Target, a PEP-utilizing enzyme from Bacillota (possibly a single domain of it): MPLTGQGRRNGRILTRPEDGDQLQPGEILVTSTTNIGWTPLFPKAAAIVTDVGAPLSHAAIVARELGIPVVVGCGDATAKLVTGDRIVVDGGQGTVRILEKIRESEDQTES

Starting nanobody, numbered sequentially along the chain: DVQLVESGGGLVQPGGSLRLSCAASESISSYKLLAWYRQGPGEQRELVAVILSKGLQDYADSVKGRFTISRDNAKNMVYLLMSNLRPEDTAVYYCNRIRGEPWGQGTQVTVSS

The two are predicted to dock like this:
């Protein structure tokens, strides 16, 4: 599995797969749960984070098939993160770390 | 310049079966994701099935248990086997690898008694 998922990436919080065109290549997709409608977005993401899920959830299974880092079952990732936060996902350890909140750096509020 | 051409549609009675085909103009073995979509009259196009490069399949709830997606990399084909068809499955069906590629002409499936 990729251990390089420790690069600094912007999180993208989406609540609906219909908003998937907002996900920029290389961002980390953060959502509550996923289903087939989300699957087309996964190849674009650098990593996947979900609030809900177990090791055999849709998100975990699809991400594993595609070889991208995933952390499921975070509980409140969508409540604690906002789009533009810089985060690091470690799929091997199952951790998500916030490196920088968007409000802390004026240079990093540039999109 | 990948071309995906759908075929195999037709008129079928409720409860019937039909197999759709999607022929690719180049090797599909490197495609990470292939999918079937459908669009009914006056409706938005909806995703019905996906198949990933290593064989994982997933389906919309409305077709789960009735449709089976498959791929044959040697023949550069993607298939959708549709069983126990219902009138609400009536639509134009499209095959696509997604990522911003143009849609093909599709193939019409009509389920009518």
């Amino acid at each position: 599995m990729p251990l390089t998922g420790q690069g600094r990436r912007n999180g993208r919080i989406l609540t609906r797969p219909e908003d998937g065109d907002q996900l920029q290549p290389g961002e980390i997709l953060v959502t509550s749960t996923t289903n087939i409608g989300w699957t087309p977005l996964f190849p674009k993401a650098a990593a996947i984070v979900t609030d809900v899920g177990a090791p055999l959830s849709h998100a975990a299974i699809v991400a594993r098939e595609l070889g991208i880092p995933v952390v499921v079952g975070c509980g409140d990732a969508t409540a604690k993160l906002v789009t533009g936060d810089r985060i690091v996902v470690d799929g091997g350890q199952g951790t998500v770390r916030i490196l920088e909140k968007i409000r802390e750096s004026e240079d990093q509020t540039e999109s | 310049d990948v071309q995906l051409v759908e075929s195999g549609g037709g008129l079928v009675q409720p409860g019937g079966s039909l197999r759709l085909s999607c022929a690719a103009s180049e090797s599909i073995s490197s495609y990470k994701l292939l999918a079937w979509y459908r669009q009914g009259p006056g409706e938005q196009r909806e995703l019905v099935a996906v198949i990933l490069s290593k064989g994982l399949q997933d389906y919309a709830d409305s077709v789960k248990g009735r449709f089976t997606i498959s791929r044959d990399n040697a023949k550069n084909m993607v298939y959708l086997l549709m069983s126990n068809l219902r009138p609400e499955d009536t639509a134009v069906y499209y095959c696509n690898r997604i990522r911003g590629e143009p849609w093909g002409q599709g193939t019409q499936v009509t389920v009518s008694s």

Nothing was measured at the bench; all structures and effects on binding were model predictions.

## Step 1: L56Y

Binder L56, in CDR2, lay against target I61, V62 and E65. Replacing it with tyrosine left predicted binding about the same, so the starting design remained the running best. Y56 kept the same neighbours. Elsewhere, binder L33 reached target P40 and P43, and binder R99 reached P40, while hydrogen bonds from binder K54 to target E65 and from binder D58 to target H58 disappeared. The gains and losses may have cancelled.

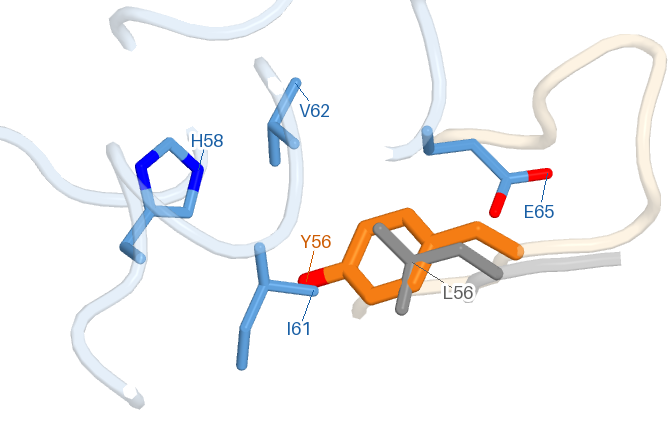
L56Y, with the old side chain in gray, the new one in orange, and target H58, I61, V62 and E65 in blue. Dashes in these pictures mark polar contacts in a single prediction; the description keeps to bonds found in a majority of the models.

## Step 2: K32M+K54H+D58G

Binder K32, in CDR1, grazed target L66. In CDR2, K54 rested against target E65 and made a backbone hydrogen bond to it, while D58 touched target I36 and hydrogen-bonded to target H58. The predicted effect was strongly negative. The variant could not be placed reliably on the target. Losing the D58 side chain and removing positive charge near E65 were both plausible costs, but neither was isolated.

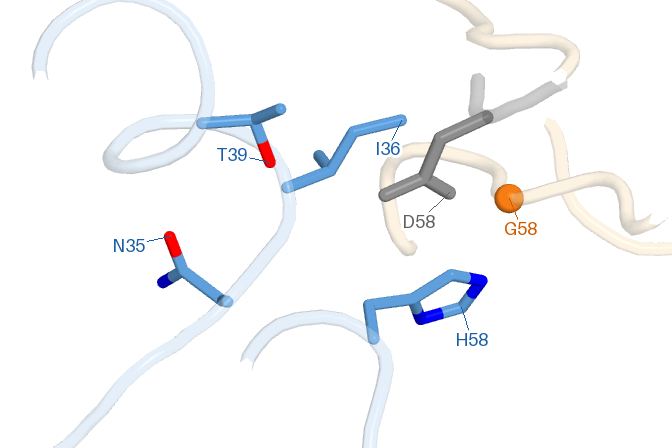
D58G beside target N35, I36, T39 and H58.

## Step 3: L52H

In the binder's CDR2, L52 sat against target E65 and L66. Histidine here was predicted to diminish binding. No dependable bound arrangement emerged, so new contacts could not be read. A polar imidazole was probably a poor substitute for leucine next to the hydrocarbon side chain of L66.

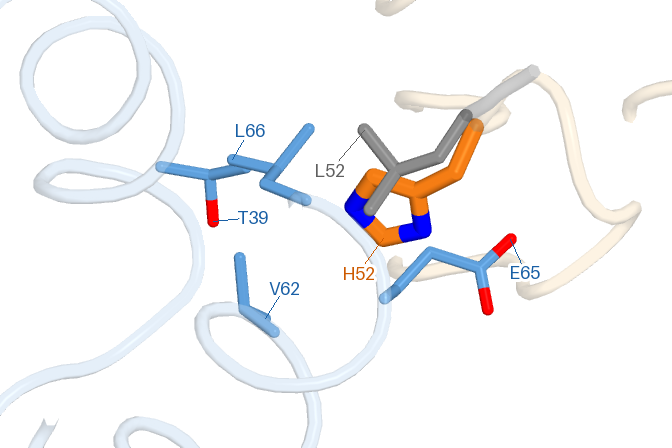
L52H, overlaid on the earlier design's pose, with target T39, V62, E65 and L66.

## Step 4: G55L+Y59K+I98M

Binder G55 made a backbone hydrogen bond to target E65, and Y59, also in CDR2, brushed target I36. I98, in CDR3, had no stable partner. Together the substitutions had a negative predicted effect, and the binder's placement became uncertain. Glycine permits backbone shapes that leucine disfavors, so CDR2 may have been strained, although the other two changes could also have contributed.

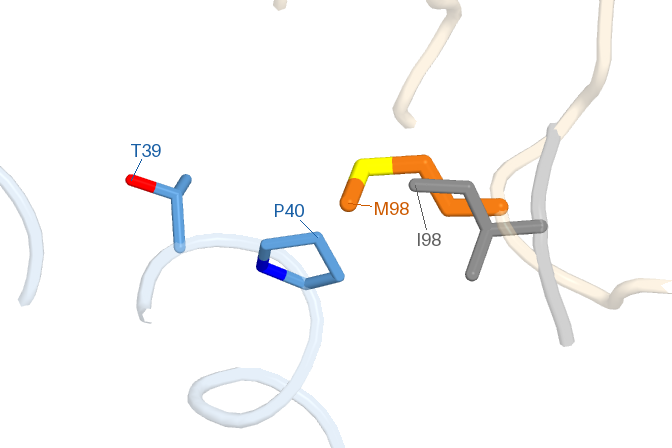
I98M, superimposed on the earlier design's pose, near target T39 and P40.

## Step 5: L33F

Binder L33, in CDR1, contacted target T39. With phenylalanine in its place, the predicted effect was negative. The modelled complex was too uncertain to show where the ring settled. A rigid, bulky aromatic group may have fitted this spot less easily than an aliphatic chain.

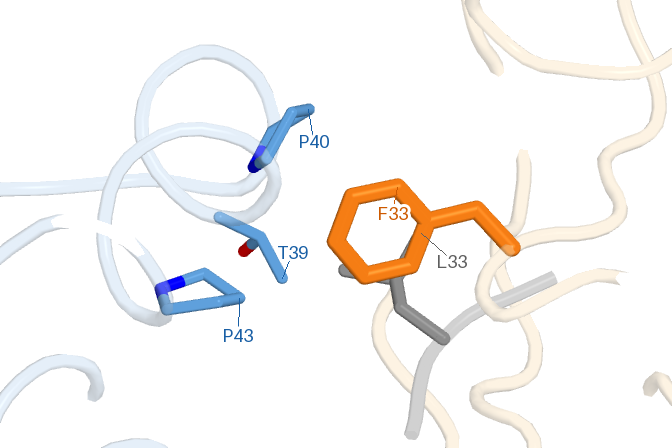
L33F with target T39, P40 and P43.

## Step 6: L56M+Y59V

Both substitutions fell in CDR2, where L56 met target I61, V62 and E65, and Y59 only skimmed target I36. The pair was predicted to diminish binding and yielded no trustworthy interface. Position 56 had tolerated tyrosine, so the longer side chain alone seemed an unlikely cause. Methionine's flexibility or the loss of the Y59 ring might have mattered.

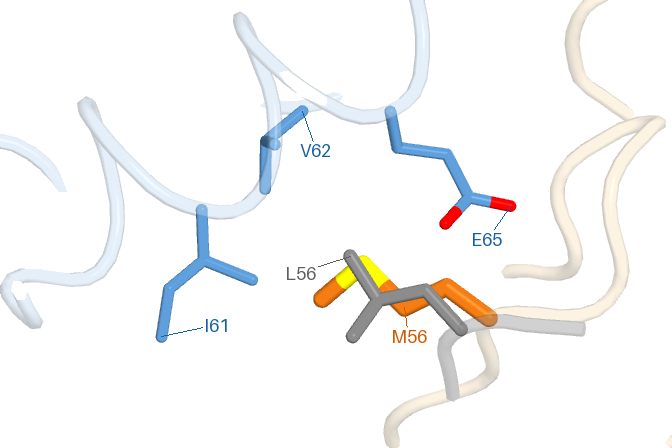
L56M alongside target I61, V62 and E65.

## Step 7: D58T+Y59P

Binder D58 lay against target I36 and hydrogen-bonded to target H58, with binder Y59 at the fringe of I36. The predicted effect on binding was negative, leaving the starting design as the running best. No clear binding geometry was found. Proline lacks an amide hydrogen and restricts the backbone, so it may have distorted the end of CDR2, but its effect could not be separated from that of threonine.

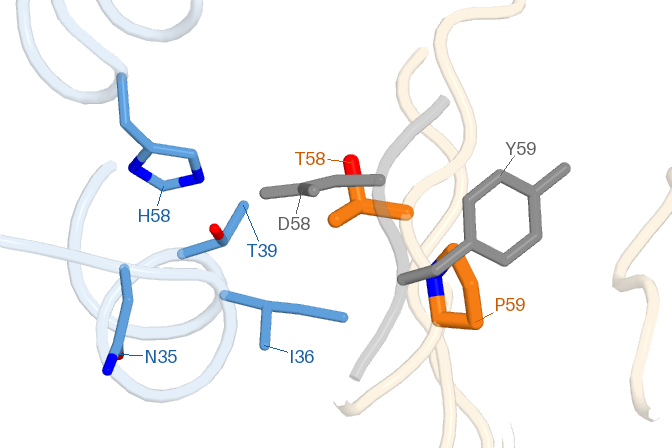
D58T+Y59P near target N35, I36, T39 and H58.

## Step 8: L33M+L52F

Of these two binder leucines, L33 touched target T39 and L52 touched target E65 and L66. The combination was predicted to boost binding and became the running best. F52 kept E65 and L66 and extended to target T39 and V62, while M33 met target P43. The larger nonpolar ring probably covered this helical surface more fully, and flexible methionine may have adapted more readily than phenylalanine at position 33. Neither substitution was tried alone.

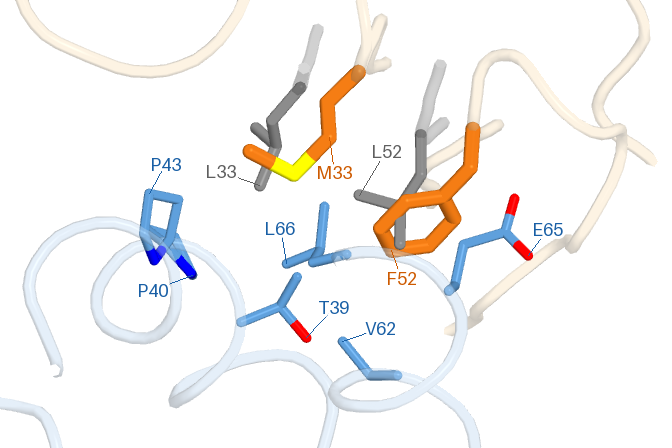
L33M+L52F among target T39, P40, P43, V62, E65 and L66.

## Step 9: K54S

Binder K54 leaned on target E65 and formed a backbone hydrogen bond with it. Shortening it to serine had a positive predicted effect, and K54S was carried forward with L33M+L52F. S54 hydrogen-bonded to E65, although binder F52 lost touch with target L66. Despite its opposite charge, lysine had shown no salt bridge to E65. A short hydroxyl side chain could plausibly engage the glutamate with less loss of conformational freedom.

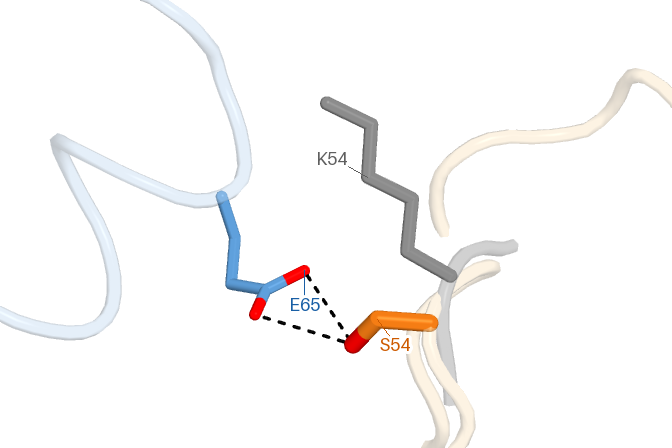
K54S next to target E65.

## Step 10: L56T+Y59H+I98L

In the running best, binder L56 contacted target I61 and E65, Y59 grazed target I36, and I98 now rested on target P40. These three substitutions were predicted to diminish binding and were not kept. T56 hydrogen-bonded to E65 but gave up I61, while H59 and L98 retained their predecessors' partners. Binder M33 also lost a contact it had by then made with target L66. Reduced nonpolar packing may have outweighed the new hydrogen bond, though no single substitution could be blamed.

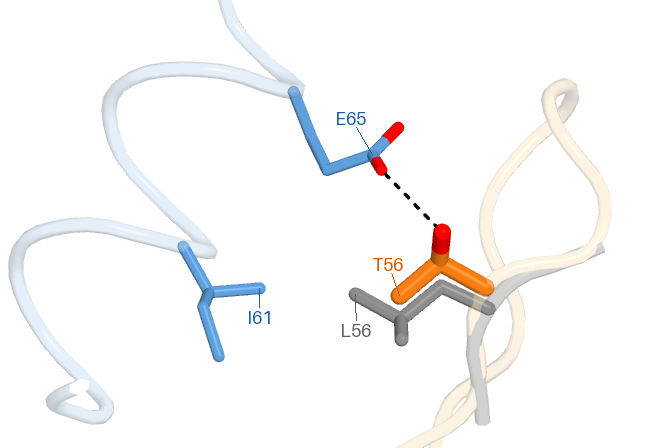
L56T with target I61 and E65.

## Step 11: S54Q

Glutamine replaced binder S54, which hydrogen-bonded to target E65. The predicted effect was negative, so serine stayed. Q54 lay against E65 with a backbone hydrogen bond, much as lysine had, and binder F52 regained target L66. Both long side chains thus fared worse than serine, suggesting that a compact hydroxyl near E65 was worth more than the extra reach or the recovered L66 contact.

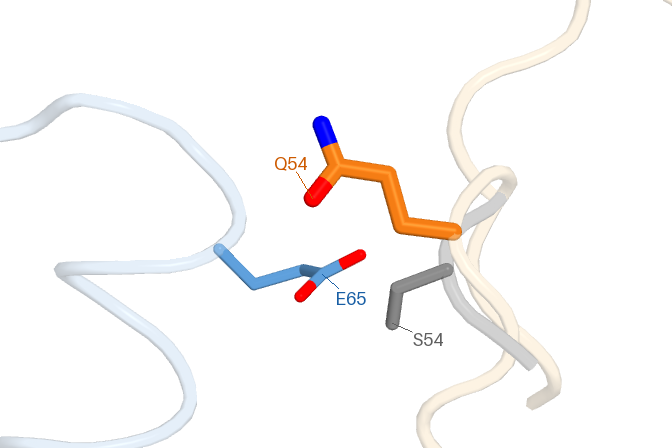
S54Q beside target E65.

## Step 12: L56T+D58I+R99N

Binder L56 touched target I61 and E65, and binder D58 touched target I36 while hydrogen-bonding to target H58. R99, in CDR3, had no persistent contact. This set was predicted to boost binding, and all three substitutions entered the running best.

T56 sat against E65 and hydrogen-bonded to it. Binder I58 traded the aspartate's hydrogen bond for close packing with target H58 and kept I36. N99 settled against target P40 and hydrogen-bonded to its backbone, and binder K32 gained a hydrogen bond to the backbone of E65. Isoleucine probably suited nonpolar I36 better than a carboxylate had, while asparagine may have anchored CDR3. The gain belonged to the set as a whole: L56T had also appeared in step 10, so its hydrogen bond did not guarantee an improvement.

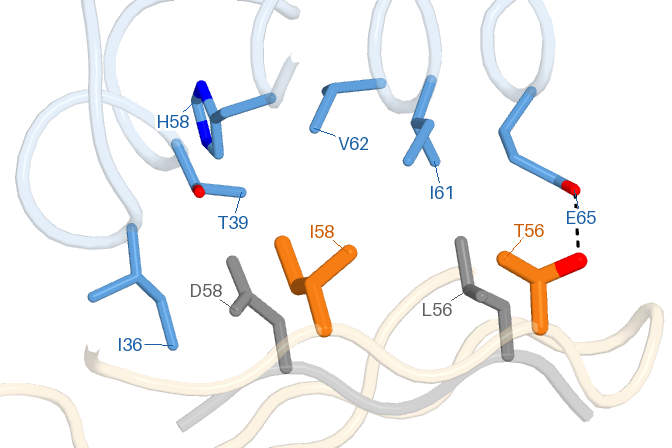
L56T+D58I with target I36, T39, H58, I61, V62 and E65.

## Step 13: K32L+F52V+I98A

Binder K32 hydrogen-bonded to the backbone of target E65 and lay along target L66. Binder F52 covered target V62 and E65, and binder I98 met target P40. The substitutions were predicted to diminish binding sharply and were discarded. No reliable complex remained to inspect. Leucine could not supply lysine's side-chain hydrogen bond, and valine and alanine offered less nonpolar surface, so several parts of the interface probably suffered at once.

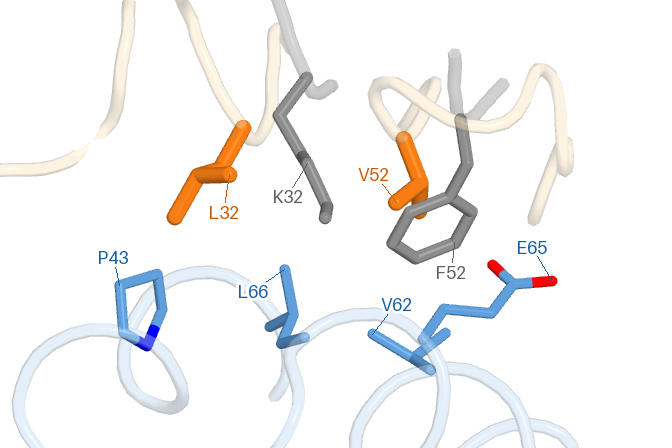
K32L+F52V near target P43, V62, E65 and L66.

## Step 14: F52H

This step changed only binder F52, whose ring lay over target V62 and E65. The predicted effect was strongly negative, and phenylalanine was retained. The variant had no well-defined position on the target. Histidine had now fared worse than both leucine and phenylalanine here, which suggested that the site needed nonpolar bulk and that a ring alone was not enough.

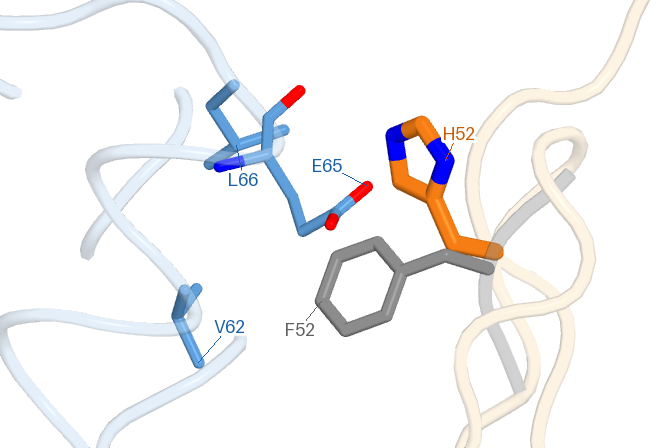
F52H alongside target V62, E65 and L66.

## Step 15: S29A

Binder S29, in CDR1, made no lasting contact with the target. The predicted effect of alanine was neutral, and the running best stood. A29 likewise found no stable partner, so the lost hydroxyl had probably contributed little to the interface.

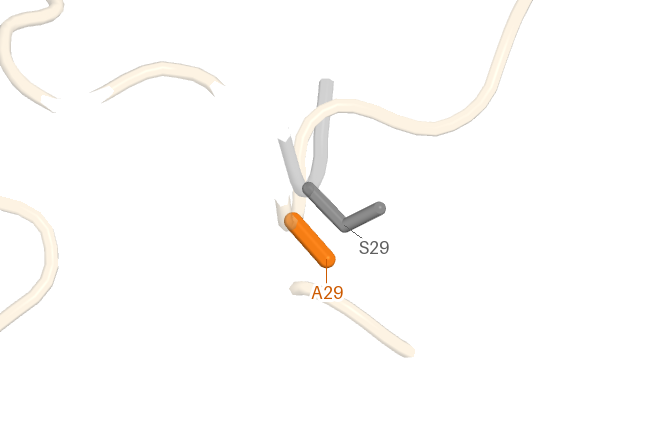
S29A, with no target residue close enough to be drawn.

## Step 16: E101S

In the binder's CDR3, E101 had no consistent target neighbour. Predicted binding was essentially unchanged with serine, and the substitution was not adopted. S101 did not engage the target either, suggesting that the removed negative charge lay too far from it to matter.

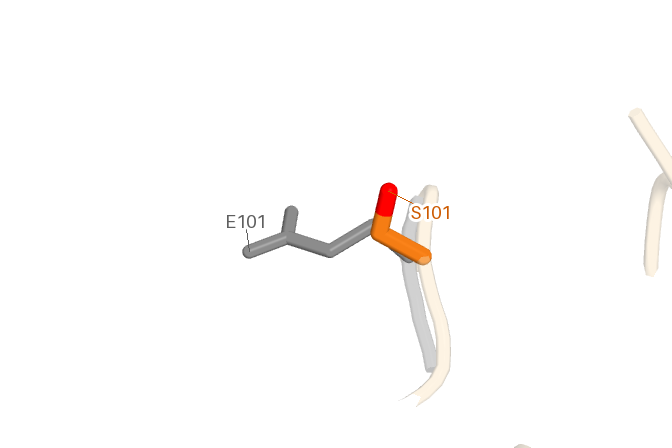
E101S, with no target residue within drawing range.

## The final design and what the predictions favored

The best design overall came from step 12 and carried L33M+L52F+K54S+L56T+D58I+R99N. It was predicted to bind far better than the starting nanobody, and its interface was modelled with confidence.

Final sequence: DVQLVESGGGLVQPGGSLRLSCAASESISSYKMLAWYRQGPGEQRELVAVIFSSGTQIYADSVKGRFTISRDNAKNMVYLLMSNLRPEDTAVYYCNRINGEPWGQGTQVTVSS

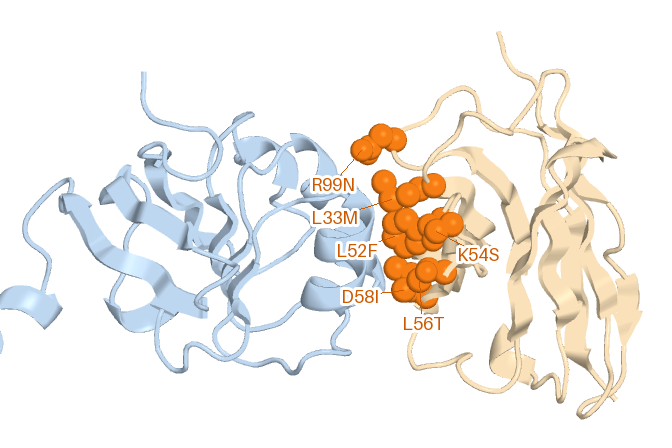
The whole final complex, with the target in pale blue, the binder in pale orange and the side chains that differ from the start as orange spheres.

The predictions favored nonpolar cover for the target's helical surface. Binder F52 lay over target V62 and E65, and binder M33 met target L66. Framework L47 and CDR2 residues V50 and I58 gathered around target I36, while binder L47 and I98 contacted target P40. The case for a large hydrophobic side chain was clearest at position 52; methionine at 33 and isoleucine at 58 were supported only in combinations.

They also favored hydrogen-bond donors around that cover. Binder S54 and T56 offered short hydroxyl side chains to target E65, binder K32 reached its backbone, and binder N99 reached the backbone of target P40. Of these, only serine at 54 showed its predicted benefit in isolation.

The predictions argued against histidine at binder position 52, phenylalanine at 33, and long side chains such as lysine or glutamine at 54. With less certainty, because the substitutions came in groups, they also disfavored replacing K32, G55 or Y59, shrinking F52 or I98, and removing the side chain at 58. Substitutions at 29 and 101, outside the interface, offered no predicted gain.